The target is the DC-UbP/UBTD2 N-terminal domain-containing protein from Selenastraceae.

Target sequence: MGCFQSKEEAAPGARPRGGKQEQEVAQIRKAVWKADQPLTAAELKRRRDEFWDTQPYYGGSKEIWDVLKAAVASEPALAKVLLEAAEVKVVRHDMSVSYDSRGFRYELPQFVLADPTNLLP

Starting nanobody, numbered sequentially rather than by an antibody scheme: EVQLQASGGGLVQAGGSLRLSCAASRSVSGIIVMGWYRQAPGKQRELVASIIPGDITYYPDSVKGRFAISRDNAENTVYLQMNSLKPEDTAVYYCNTKVSATEDFWGQGTQVTVSS

Structure prediction before any mutation:
């Protein structure tokens, strides 16, 4: 009876082709998460800086990591246009998983995607 | 504290050109994105050009092909070359430099007026 749940038929390979990327980017929404322990803005910044500084050493393109950093830090309209200009395909609404034009997978943790709900002032 | 000074605005005939400059009071480390925005009376501020490390640029369709953003790191300055100006480009232009999701710097506006 739960067969009418609107999942599984198109789960692999979305109907829309990759040419719909601008449509997916336009629907970006911020992640919502709560830190296990409240963080100050300074602590959060330090963790984000460490992430962005180290990821290019493990793979992907420095240029694409820079685009992702800019997109995450920007308003949705600017984020969409930066990603489109770099041919980055976002496959999750919160930008947590993206692919570049060479097919490399970029994964962004929640703490770089949005502030936690319990961020200390 | 970093301060941005935008300049180069003025009155110009339609079809003309202007070059805006945005000078930072000192070198800014950790720049994620720099951009130019504009705001006409009664309208919301809108992006007209952006540039990120590696000189990757973006322009909305309304100005693409007419506006060009560039930077000079030695002078801590970002430029906006505006060509083929139209009366619809009349606005106060602002520069912005973002160094994190929550920290950015805005310049004072410079008025651009395009007469028909």
């Amino acid at each position: 009876m739960g067969c009418f749940q609107s999942k599984e038929e198109a789960a692999p390979g979305a109907r829309p082709r990759g040419g719909k990327q601008e449509q997916e980017v336009a629907q970006i929404r911020k992640a919502v998460w709560k830190a296990d322990q409240p963080l100050t803005a300074a602590e959060l910044k330090r963790r984000r800086d460490e992430f962005w500084d180290t990821q290019p050493y493990y793979g992907g393109s420095k240029e694409i990591w820079d685009v992702l950093k800019a997109a995450v830090a920007s308003e949705p309209a600017l984020a969409k246009v930066l990603l489109e200009a770099a041919e980055v395909k976002v496959v999750r609404h919160d930008m947590s998983v993206s692919y570049d034009s060479r097919g490399f997978r970029y994964e962004l943790p929640q703490f770089v995607l949005a502030d936690p709900t319990n961020l200390l002032p | 504290e970093v301060q941005l000074q935008a300049s180069g605005g003025g009155l110009v005939q339609a079809g003309g050109s202007l070059r805006l400059s945005c000078a930072a009071s000192r070198s800014v480390s950790g720049i994620i994105v720099m951009g130019w925005y504009r705001q006409a009376p009664g309208k919301q501020r809108e992006l007209v050009a952006s540039i990120i490390p590696g000189d990757i640029t973006y322009y909305p369709d309304s100005v693409k092909g007419r506006f060009a953003i560039s930077r000079d790191n030695a002078e801590n300055t970002v430029y906006l070359q505006m060509n083929s100006l139209k009366p619809e480009d009349t606005a106060v232009y602002y520069c912005n430099t973002k160094v994190s999701a929550t920290e950015d710097f805005w310049g004072q506006g410079t008025q651009v007026t395009v007469s028909s």

All structures and outcomes here are computed predictions, and none has been confirmed by experiment.

Binder S100, in CDR3, only grazes target A73. What is the predicted effect of S100->A on binding?

Neutral. Alanine grazes the same residue, which suggests that the serine hydroxyl adds little. The binder shifts, bringing its I56 against target E63 and taking its L47 off target L78. The starting design remains the parent sequence, on which the next mutant is built.

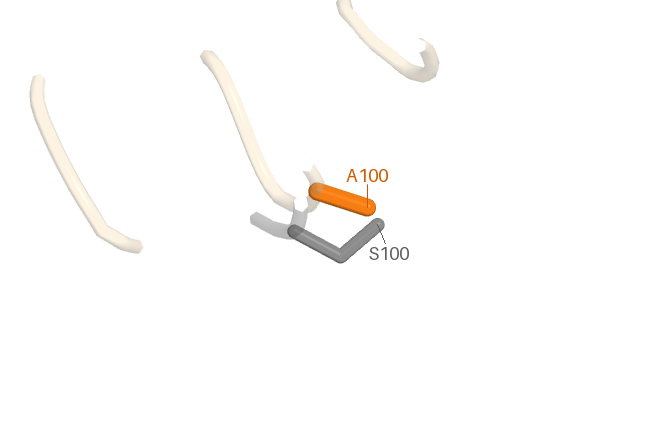
S100->A is shown with the old side chain gray and the new one orange; target residues, blue in close-ups, are too distant to appear. Each close-up shows one of several predicted models, with close polar atoms joined by dashes; only those that persist from model to model count as bonds in the text.

Binder D104, in CDR3, has no stable contact with the target. What is the likely effect of D104->E?

No real change in binding is predicted. Glutamate finds no lasting partner either, although the pose moves and binder L47 leaves target L78. The parent sequence stays as it is.

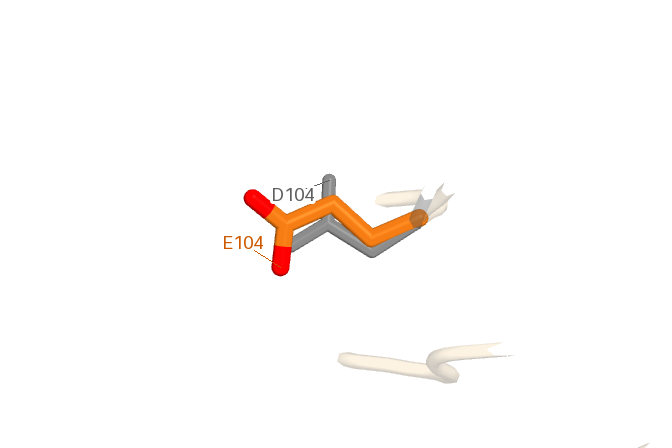
D104->E is shown with the old binder laid onto the new pose and no target residue near enough to draw.

Binder I52, in CDR2, rests against target V67 and A70. Does I52->F hurt binding?

No, it is predicted to help. In a shifted pose, F52 lies against target L78 and L82, while binder I56 gains target L82 and A85. The larger aromatic side chain probably suits this leucine-rich helical surface. The replacement joins the parent sequence.

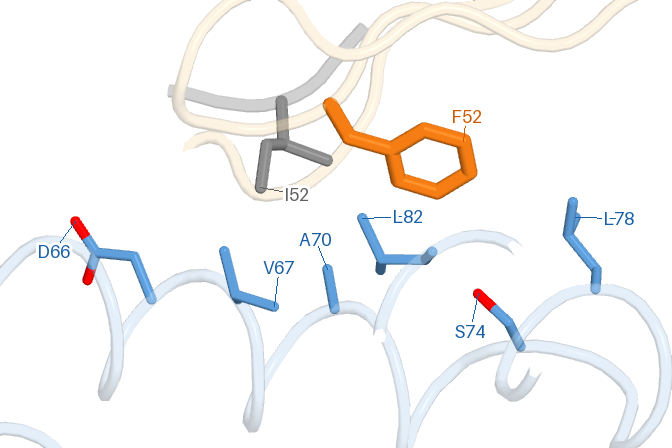
I52->F is shown with target D66, V67, A70, S74, L78 and L82.

Binder P53, in CDR2, sits against target D66 and A70. Should you worry that P53->Y might wreck binding?

Yes, binding is predicted to worsen greatly. The mutant cannot be placed reliably on the target, so its contacts are unknown. Tyrosine may be too bulky here, or the loop may need proline's rigidity. P53 stays.

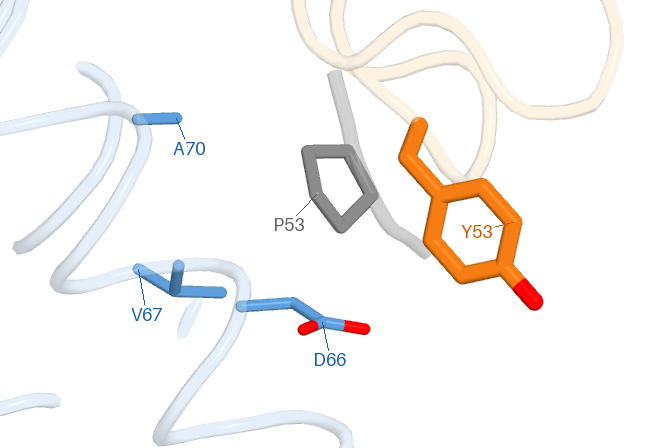
P53->Y is shown with target D66, V67 and A70.

Binder S100 still only brushes target A73. In brief, how is S100->F expected to affect binding?

Very negatively. No dependable bound arrangement emerges. Since alanine is tolerated in the starting design, one possibility is that this part of CDR3 has room only for a small residue. The mutant is set aside.

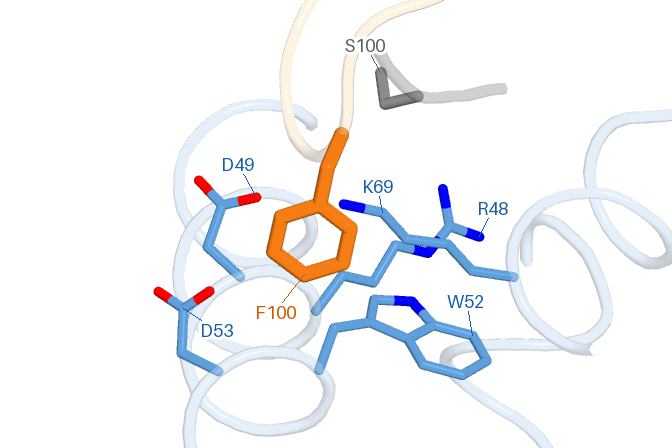
S100->F is laid onto the earlier design's pose, beside target R48, D49, W52, D53 and K69.

What is the likely effect of S100->T, at that same binder serine on the edge of target A73?

A large loss in predicted binding, again with no trustworthy pose to explain it. Threonine keeps the hydroxyl but branches next to the backbone, which might disturb a loop shape that serine and alanine allow. S100 is kept.

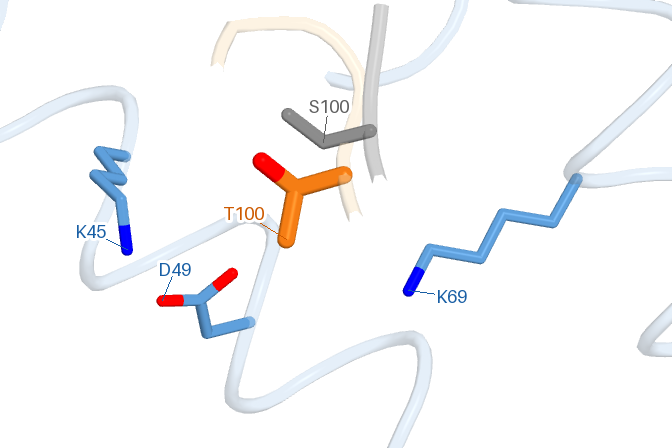
S100->T is laid onto the earlier design's pose, beside target K45, D49 and K69.

Binder K98, in CDR3, makes only glancing contact with target A73. Does K98->R hurt binding?

Yes, it is predicted to hurt badly, and the binder's placement becomes uncertain. Both residues are positive, so the cause may lie in the shape of arginine's broad, flat tip. The parent sequence keeps lysine.

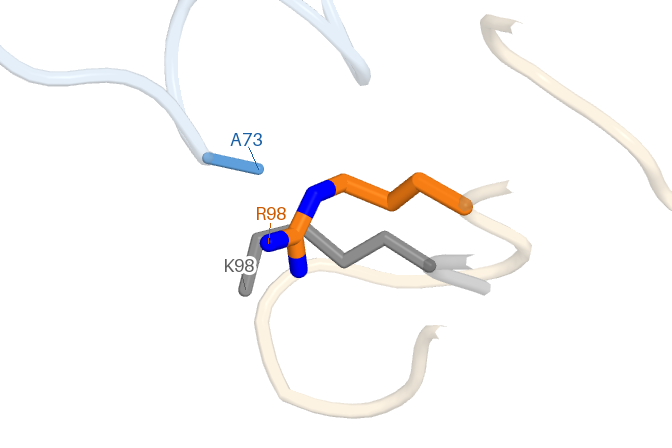
K98->R is shown with target A73.

Binder D104 still lacks a steady target contact in the parent sequence carrying F52. Is D104->E a cause for worry here?

No, it is predicted to enhance binding greatly. E104 itself makes no lasting contact, but binder K98 gains a hydrogen bond to the backbone of target A73. The longer acid may act indirectly, by positioning the lysine or its loop. The same replacement is neutral in the starting design, so its value seems to depend on the pose that comes with F52. It is carried forward.

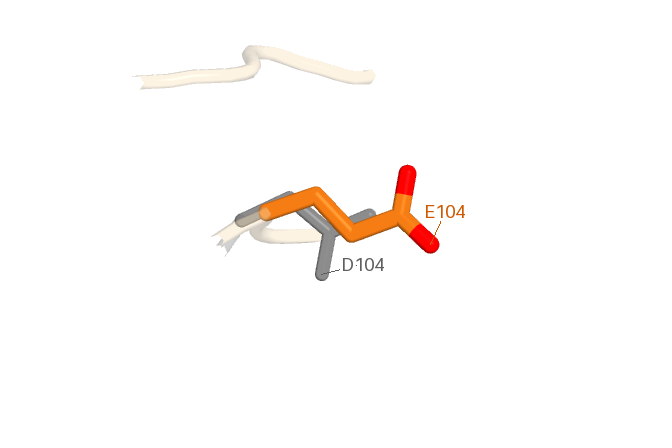
D104->E is shown with no target residue close enough to draw.

Binder I56, in CDR2, nestles against target L82, A85 and A86. In brief, what is the predicted effect of I56->R on binding?

Strongly negative. R56 lies against target E63 instead, and the pose changes. Binder F52 trades target L78 for D66 and V67, binder P53 loses those same residues, and binder Y37 meets target L78. A long, charged side chain probably cannot settle on the nonpolar patch that isoleucine covers. I56 stays.

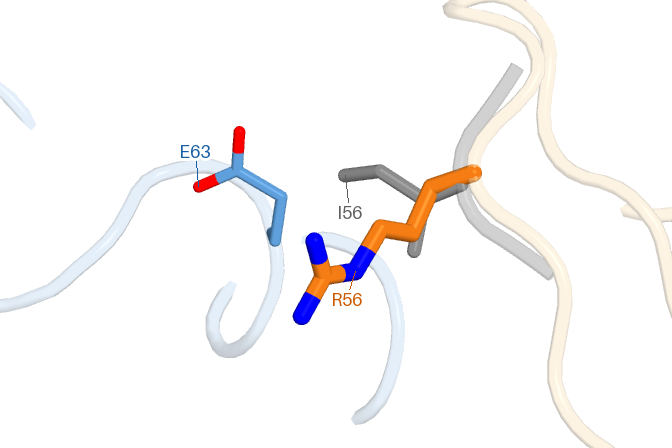
I56->R is shown with target E63, the old binder laid onto the new pose.

Binder Y58, in CDR2, leans on target L78. What is the likely effect of Y58->F?

A loss in predicted binding. Phenylalanine still meets target L78, so the contacts do not explain the drop. The missing hydroxyl may matter for solvation or for orienting the ring. Tyrosine is retained.

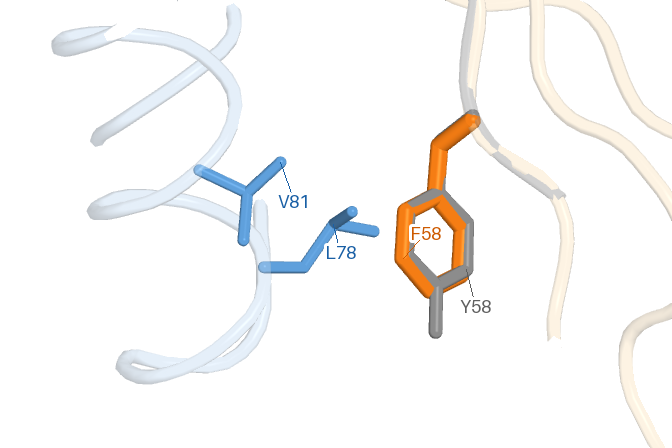
Y58->F is shown with target L78 and V81.

Binder G54, in CDR2, scarcely reaches target E63. Does G54->L hurt binding?

No, it is expected to help. Leucine packs against target E63 and V67, probably covering the valine and the carbon stretch of the glutamate, which glycine has no side chain to reach. L54 joins F52 and E104 in the parent sequence.

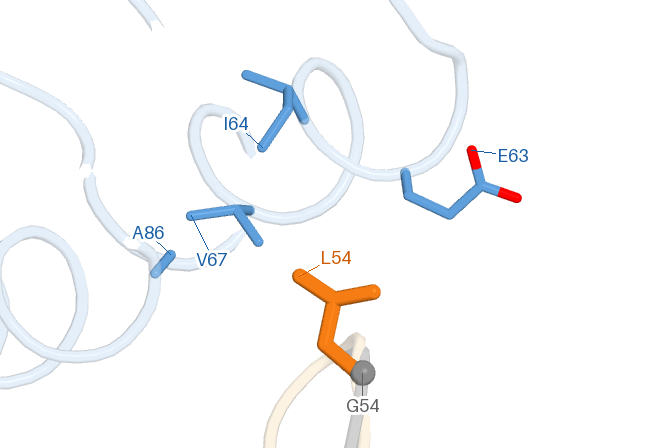
G54->L is shown with target E63, I64, V67 and A86.

Binder F52 spans target L78 and L82. Should you fear for binding with F52->V?

Yes, it is predicted to worsen sharply. Valine keeps target L82 but loses L78, and a new contact between binder Y58 and target V81 does not compensate. Valine seems too short to bridge the leucines. F52 stays.

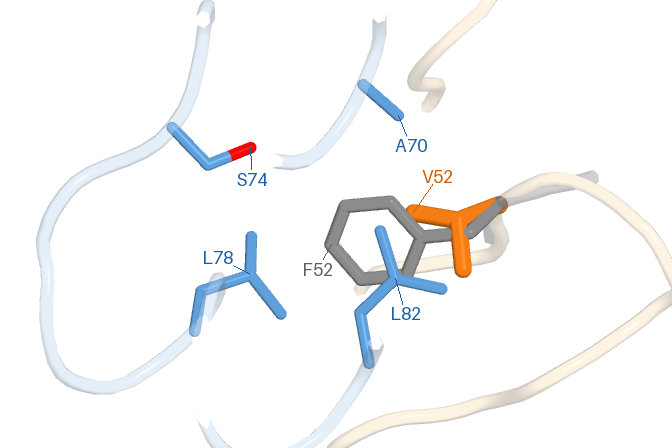
F52->V is shown with target A70, S74, L78 and L82.

Binder Y58 lies against target L78. What is the predicted effect of Y58->R on binding?

Negative. Arginine still touches target L78, and the backbone of binder G30 gains a hydrogen bond to target K69. However, binder V33 leaves target A70, binder I56 leaves target A86, and binder K98 loses its bond to target A73. With phenylalanine also falling short, the position may favor a ring and a hydroxyl together. Y58 remains.

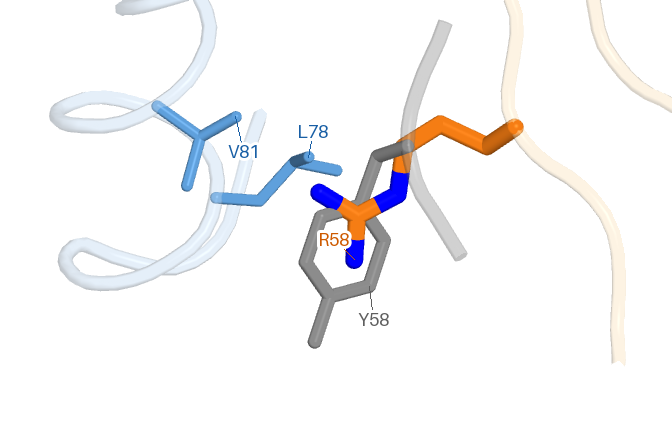
Y58->R is shown with target L78 and V81.

Binder A101, in CDR3, sits on target A73. What is the likely effect of A101->Y?

A large loss in binding is predicted. Tyrosine reaches target R48, V72 and V112, and forms hydrogen bonds to target W52 and the V112 backbone. Yet binder V33 loses target A70, and the backbone of binder V99 loses its hydrogen bond to target K69. Fitting the ring in may pry the binder away from more valuable contacts. Alanine is kept.

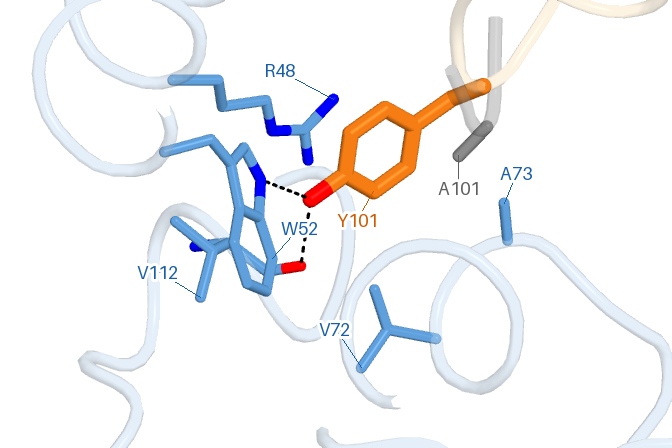
A101->Y is shown with target R48, W52, V72, A73 and V112.

Binder T102, in CDR3, just skims target R48. Does T102->A hurt binding?

No, predicted binding is essentially unchanged. Alanine has no stable target contact, suggesting that the threonine's light touch contributes little. The parent sequence keeps T102.

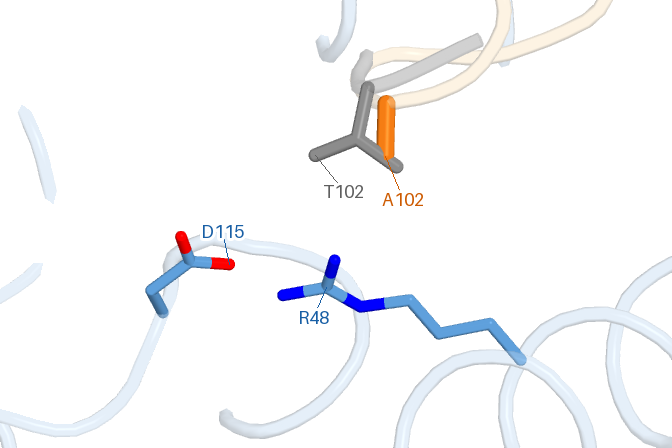
T102->A is shown with target R48 and D115.

Binder P53 now fits against target D66, V67 and A70. Should you worry about P53->R?

Yes, binding is predicted to become much worse. Arginine only brushes target E63, and the binder shifts so that its framework residues Y37 and L47 meet target E75, with Y37 forming a hydrogen bond. Binder V33, F52 and L54 lose target A70, L78 and E63, respectively. Together with the tyrosine mutant, this suggests that compact, rigid proline seats CDR2. It stays.

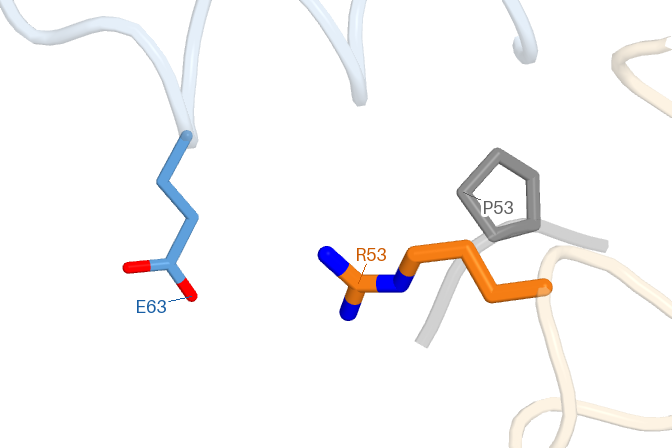
P53->R is shown with target E63, the old binder laid onto the new pose.

Binder F52 rests on target L78 and L82. What is the predicted effect of F52->W on binding?

Negative. Tryptophan touches target V67, A70, A71, A79 and L82 but no longer L78, and the backbone of binder V99 loses its hydrogen bond to target K69. The bigger ring may wedge between the helices at a cost to the fit of CDR3. Phenylalanine is retained.

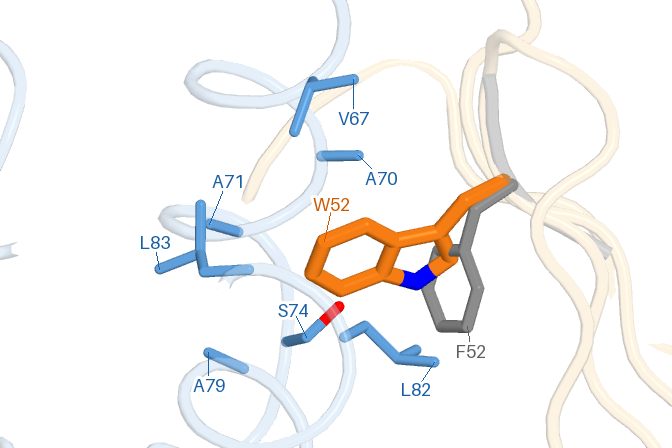
F52->W is shown with target V67, A70, A71, S74, A79, L82 and L83.

The best design overall carries I52->F/G54->L/D104->E. Its interface is modelled with confidence, and it is predicted to bind far better than the starting nanobody.

Final sequence: EVQLQASGGGLVQAGGSLRLSCAASRSVSGIIVMGWYRQAPGKQRELVASIFPLDITYYPDSVKGRFAISRDNAENTVYLQMNSLKPEDTAVYYCNTKVSATEEFWGQGTQVTVSS

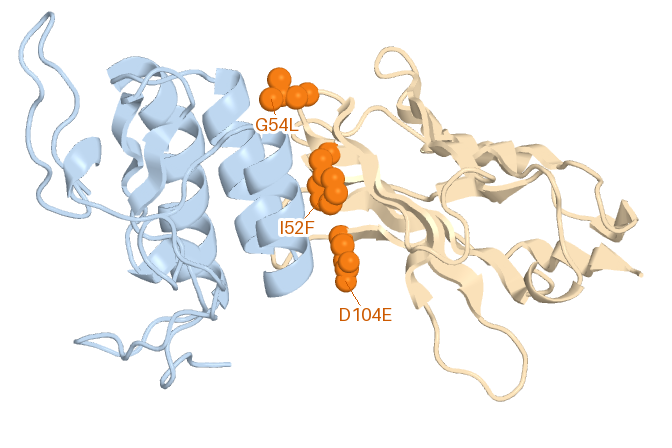
The final complex is shown with the target pale blue, the binder pale orange and the side chains that differ from the start as orange spheres.

The predictions favor a binder whose CDR2 lays closely fitting, largely nonpolar side chains on the target's helices. Binder position 52 does best with phenylalanine on target L78 and L82, ahead of smaller isoleucine and valine and larger tryptophan. Around it, the favored binder residues are proline at 53 on target D66, V67 and A70, leucine at 54 on target E63 and V67, isoleucine at 56 on target L82, A85 and A86, and tyrosine at 58 on target L78. In CDR1, binder I32 and V33 add nonpolar packing around target A70.

From CDR3, the predictions favor well-placed polar contacts and small side chains. Binder K98 bonds to the backbone of target A73, the backbone of binder V99 bonds to target K69, and binder E103 forms a salt bridge with target K45. Binder A101 fits against target A73, and glutamate at binder position 104 appears to help indirectly once F52 is present.

The replacements to avoid in the binder are arginine at 53, 56, 58 or 98, aromatic rings at 53, 100 or 101, threonine at 100, and phenylalanine at 58. In these models, a larger side chain that gains contacts of its own is a poor trade when the existing packing and backbone hydrogen bonds give way.